Biochemist: Which surface does the binder cover on this AcrR family transcriptional regulator from Actinomycetospora?
Target: MTSTDRPMRADARKNRDLLVAVARQHVRRHGVTTSLEAIARDAGVGPGTLYRHFPDRESLLAEVLRVENDELAEARARVAREVEPSERLDAWLCEVERHIATYRGLSGPLVGALEGAEPTPLGLACREMIATTEGFLADARQAGTVRADVTAHDLVGCAAMLAWLGSTGPTGSRQADGARDILRFGYRSDR
Starting binder: SKSKKKKEFKALKKLFRAMFKKFKKFMKKIKNSDDDDEELEEQINQMIFFFRQFKKIIRYVKKRS

Structural biologist: A largely hydrophobic, helical patch around target M161, W164 and I182, bordered by charged residues. Two binder helices lie across it. Residues numbered above 100 are the target's; the rest are the binder's. All structures and outcomes here come from computation, not experiment.

Biochemist: Do A to M at position 11 and F to L at position 50 reduce predicted binding?

Structural biologist: No, it holds, and neither replacement is kept. Position 11 still touches target I182. L50 keeps M161 and reaches L165, but gives up V111, A160 and W164.

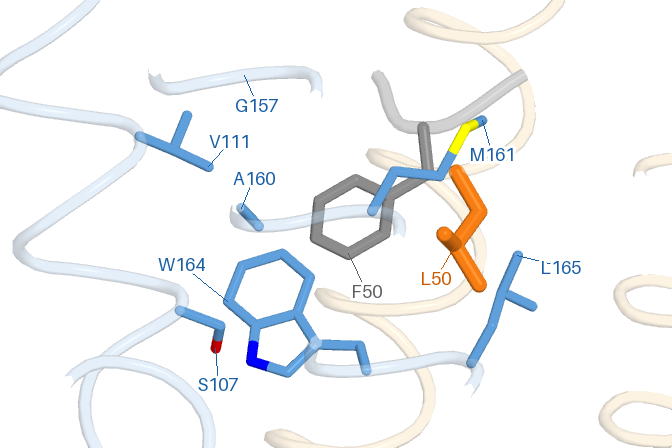
F to L at position 50 near target M161 and W164, with the old side chain gray, the new orange and target residues blue. In every panel, a dashed line is a polar contact in that particular model; some don't hold up in repeat predictions, and the text doesn't count them.

Biochemist: What is the predicted effect of M to F at position 19 with K to R at position 63?

Structural biologist: None, so the working design stands. F19 meets the same hydrophobic M161, W164 and L165, and R63 preserves the salt bridge to D149.

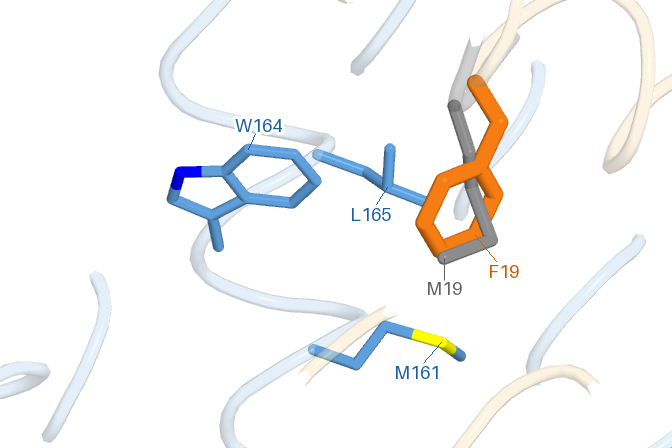
M to F at position 19, beside target M161, W164 and L165.

Biochemist: True or false: L to K at position 12 with F to L at position 49 weakens predicted binding.

Structural biologist: True, greatly; no reliable placement emerges. L12 lay against I182, and F49 against V111, L114, E115 and G157. Either the added charge or the lost ring could be responsible.

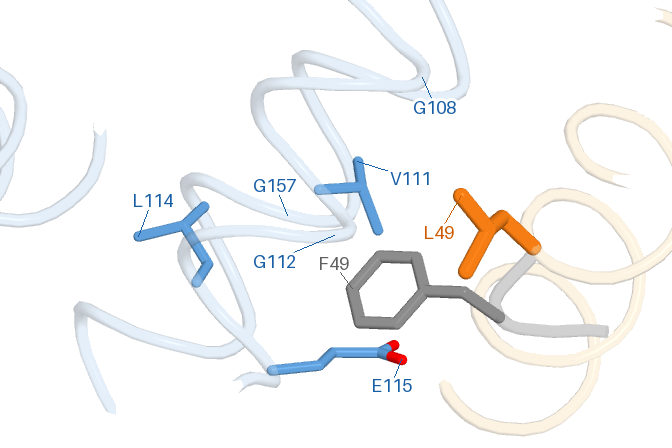
F to L at position 49, near target V111, L114 and E115.

Biochemist: Rate K to Y at position 22: helps, hurts or neutral?

Structural biologist: It hurts predicted binding, leaving the placement uncertain. K22, in the first helix, hydrogen-bonded to S167 and the W164 backbone, which a rigid ring probably cannot reproduce.

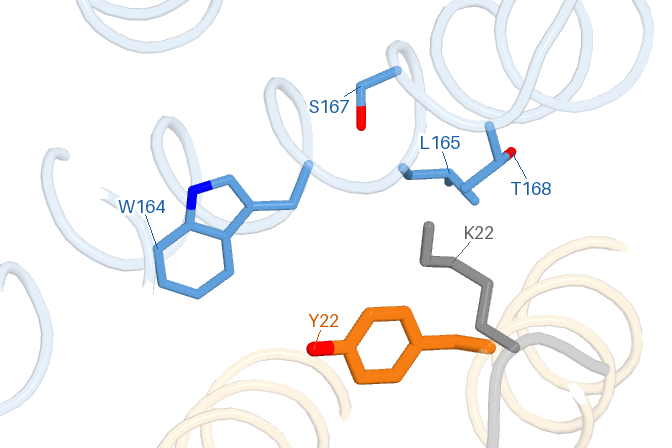
K to Y at position 22, near target W164 and S167.

Biochemist: Would A to R at position 11 with Y to K at position 60 make a stronger or weaker binder?

Structural biologist: Weaker, the model says, with no dependable arrangement. R11 brings charge toward hydrophobic I182, while K60 removes a ring that rested against R147, V150 and G186. Either could matter.

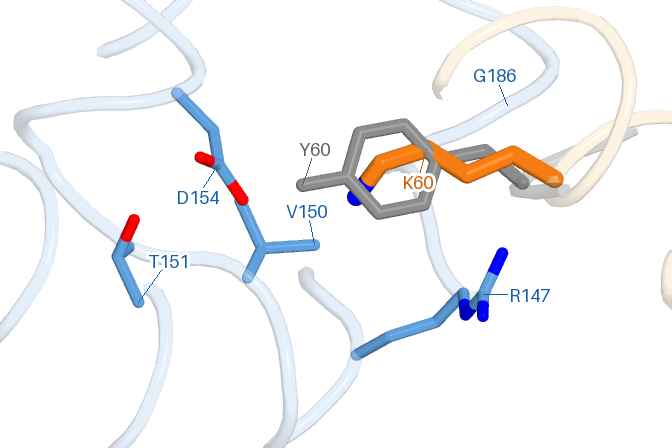
Y to K at position 60, overlaid on the earlier pose near target R147, V150 and G186.

Biochemist: Where does M to L at position 19 with F to Y at position 50 land relative to the working design?

Structural biologist: Above it in predicted binding, and both are adopted. L19 stays against M161 and W164, while Y50 keeps the old ring's contacts with V111, A160, M161 and W164. These similar contacts don't explain the gain.

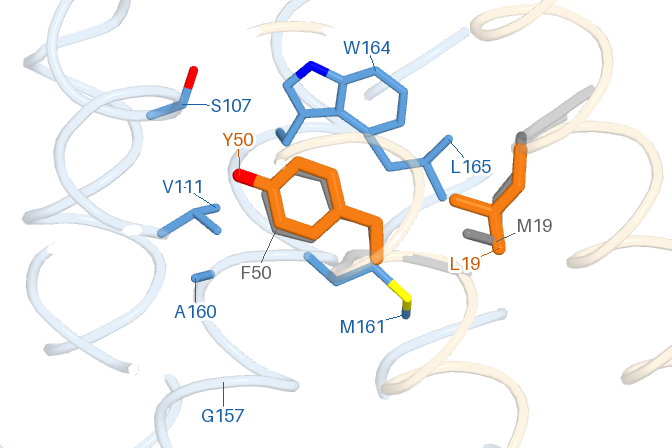
M to L at position 19 and F to Y at position 50, around target V111, M161 and W164.

Biochemist: Do Q to R at position 53 and K to E at position 56 reduce predicted binding?

Structural biologist: Yes, sharply, and no trustworthy complex appears. Q53 sat against G157, C158 and M161, perhaps too tight a spot for arginine. E56 replaces a salt bridge to D154 with likely repulsion.

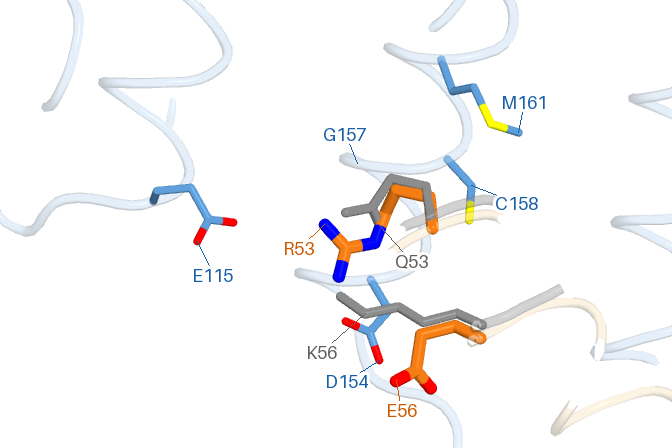
Q to R at position 53 and K to E at position 56, near target D154, G157 and C158.

Biochemist: A verdict on K to L at position 22 with K to Y at position 56?

Structural biologist: Decline, a steep predicted one, with the placement unresolved. Neither newcomer supplies the amine that bonded to the W164 backbone or paired with D154.

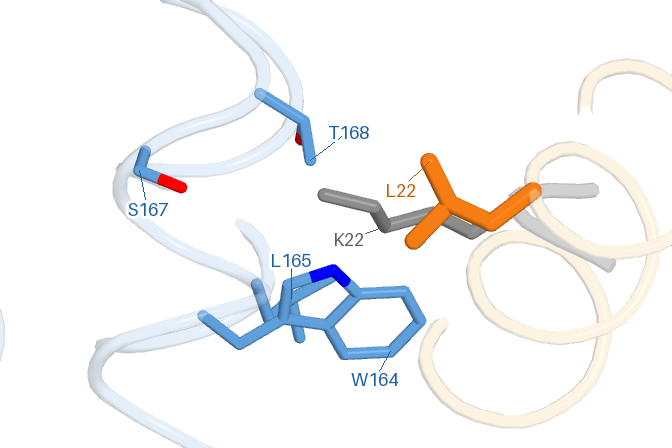
K to L at position 22, near target W164, L165 and S167.

Biochemist: True or false: Y to W at position 60 loosens predicted binding.

Structural biologist: False; it becomes much tighter, and W60 joins the working design. This second-helix position leaves R147, retains V150, L183 and G186, and adds D154, L155, C158 and Y187. The larger ring probably fills this mostly nonpolar hollow better.

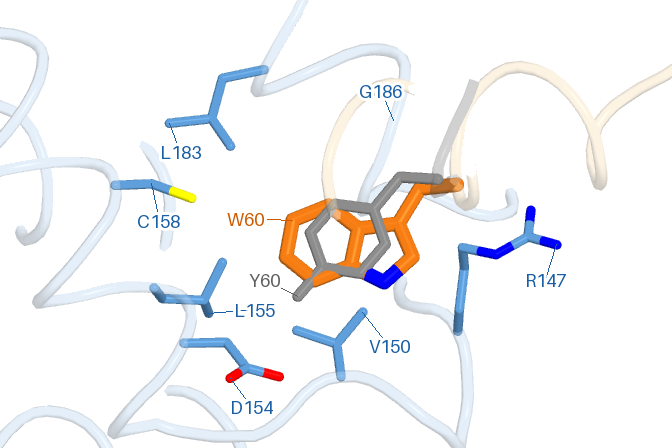
Y to W at position 60, among target V150, L155, C158 and L183.

Biochemist: How would you rate K to I at position 4 with N to R at position 45?

Structural biologist: The pair helps predicted binding and is carried forward. Position 4, in a loop, makes no lasting target contact either way. N45 only grazed V111, whereas R45 rests against it, plausibly through its long hydrocarbon stem. Neither replacement can be credited alone.

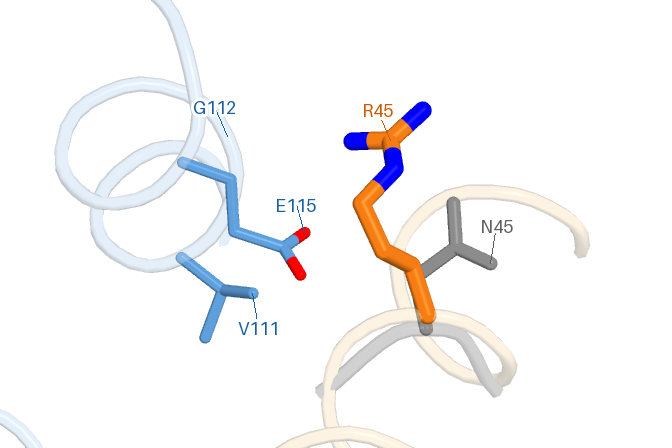
N to R at position 45, near target V111 and E115.

Biochemist: Stronger or weaker with E to M at position 8 and L to A at position 12?

Structural biologist: Predicted weaker. M8 keeps I182 and F185 and adds D181, but A12 hardly reaches I182. Losing leucine's hydrophobic cover may outweigh anything methionine offers.

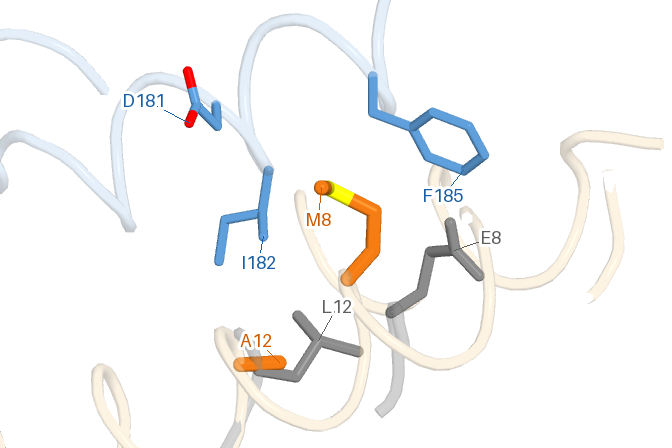
E to M at position 8 and L to A at position 12, near target D181, I182 and F185.

Biochemist: Where does K to L at position 22 land on its own?

Structural biologist: Below the working design, by prediction. L22 touches only T168, losing L165 and the hydrogen bond to the W164 backbone. With tyrosine also unfavorable, lysine's flexible reach and amine seem important.

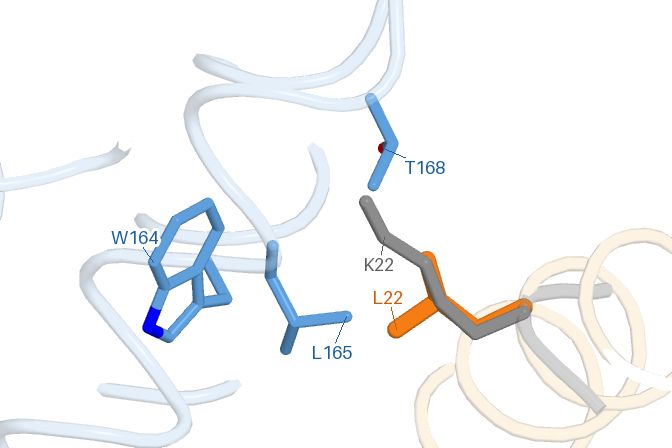
K to L at position 22, beside target W164, L165 and T168.

Biochemist: Do L to G at position 19 and I to R at position 57 reduce predicted binding?

Structural biologist: Yes, severely, with no credible placement. Glycine removes the side chain covering M161, W164 and L165 and may loosen the helix. Arginine puts charge where I57 met nonpolar C158 and L183.

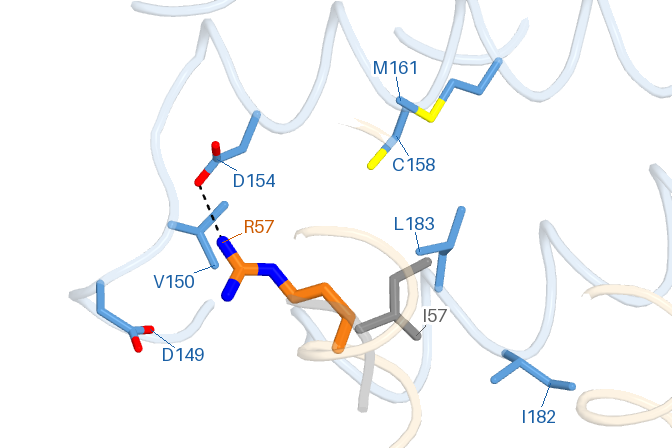
I to R at position 57, near target C158 and L183.

Biochemist: The predicted effect of Q to M at position 53?

Structural biologist: None, and Q53 stays. Methionine keeps G157 and C158 and adds D154, suggesting that glutamine's amide is dispensable.

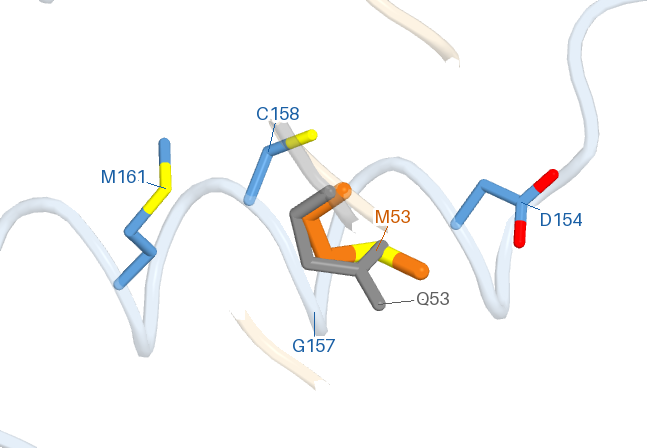
Q to M at position 53, beside target D154, G157 and C158.

Biochemist: True or false: L to M at position 19 with Q to M at position 53 weakens predicted binding.

Structural biologist: False; it is roughly equal, so neither is kept. Both positions retain their neighbors. Since M53 alone was neutral, position 19 seems to accept either residue, hinting that Y50 drove the earlier paired gain.

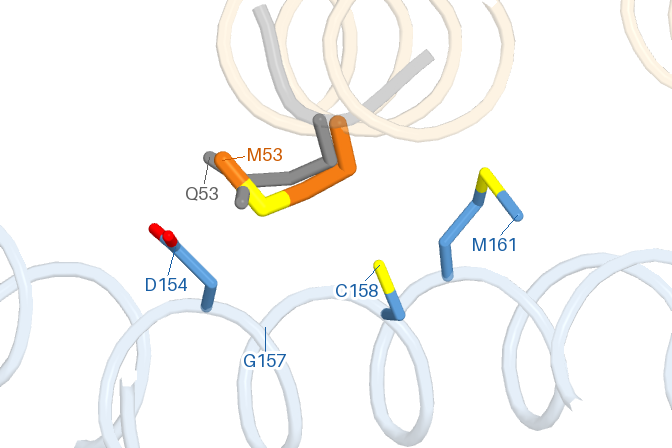
Q to M at position 53, near target G157, C158 and M161.

Biochemist: Does E to I at position 8 with W to T at position 60 help, hurt or neither?

Structural biologist: It hurts predicted binding badly. I8 keeps F185 but loses I182, and T60 retains only G186. Emptying the tryptophan's hollow is the likelier cause, though this round doesn't isolate it.

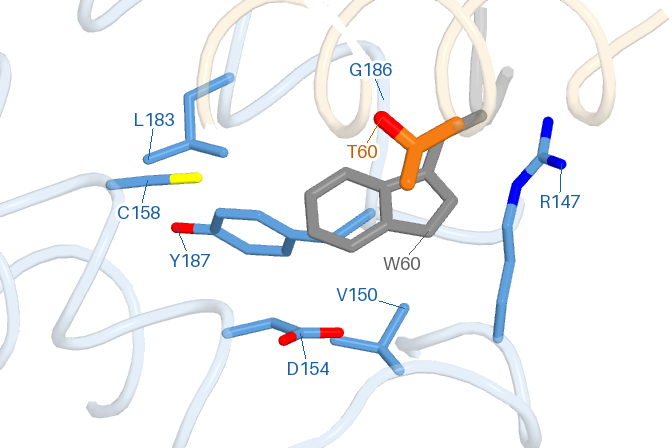
W to T at position 60, near target V150, L183 and G186.

Biochemist: Stronger or weaker with I to W at position 57?

Structural biologist: Much weaker in the prediction. W57 leaves C158, keeps L183 and reaches M161, L162, A179 and I182, but binder L15 and A18 lose their contacts with M161 and L165. The bulky ring may wedge the first helix away.

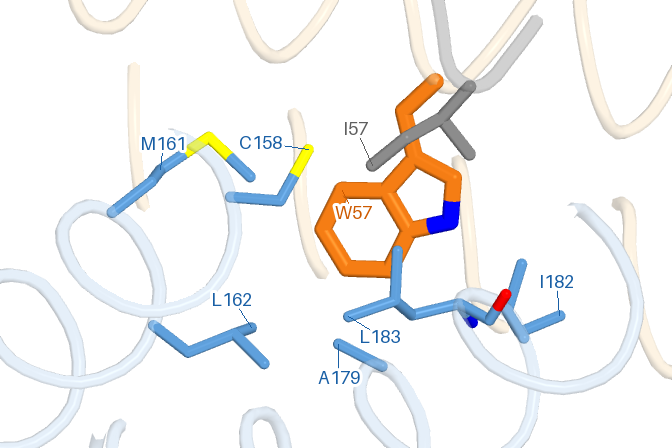
I to W at position 57, among target C158, M161, I182 and L183.

Biochemist: Which design comes out best overall?

Structural biologist: The one carrying I4, L19, R45, Y50 and W60, predicted to bind far better than the start, with a confidently modelled interface.
Final binder: SKSIKKKEFKALKKLFRALFKKFKKFMKKIKNSDDDDEELEEQIRQMIFYFRQFKKIIRWVKKRS

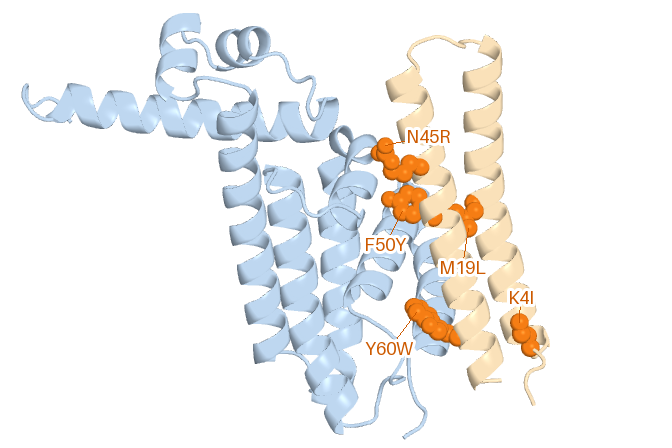
The final complex, with the target pale blue, the binder pale orange and side chains that differ from the start as orange spheres.

Biochemist: So what does this target want from a binder?

Structural biologist: The predictions favor hydrophobic side chains sized to their sites: tryptophan at binder position 60 against target V150, L155 and L183, compact isoleucine at 57, and tyrosine at 50 with leucine or methionine at 19 over M161 and W164. Around them, they favor K22 bonding to the W164 backbone and, on evidence from paired replacements, L12 on I182, R45 and F49 on V111, and K56 opposite D154. Position 53 accepts glutamine or methionine. They argue against excess bulk at 57, replacing K22 with leucine or tyrosine and, less certainly, shrinking the hydrophobic anchors or putting charge in their place.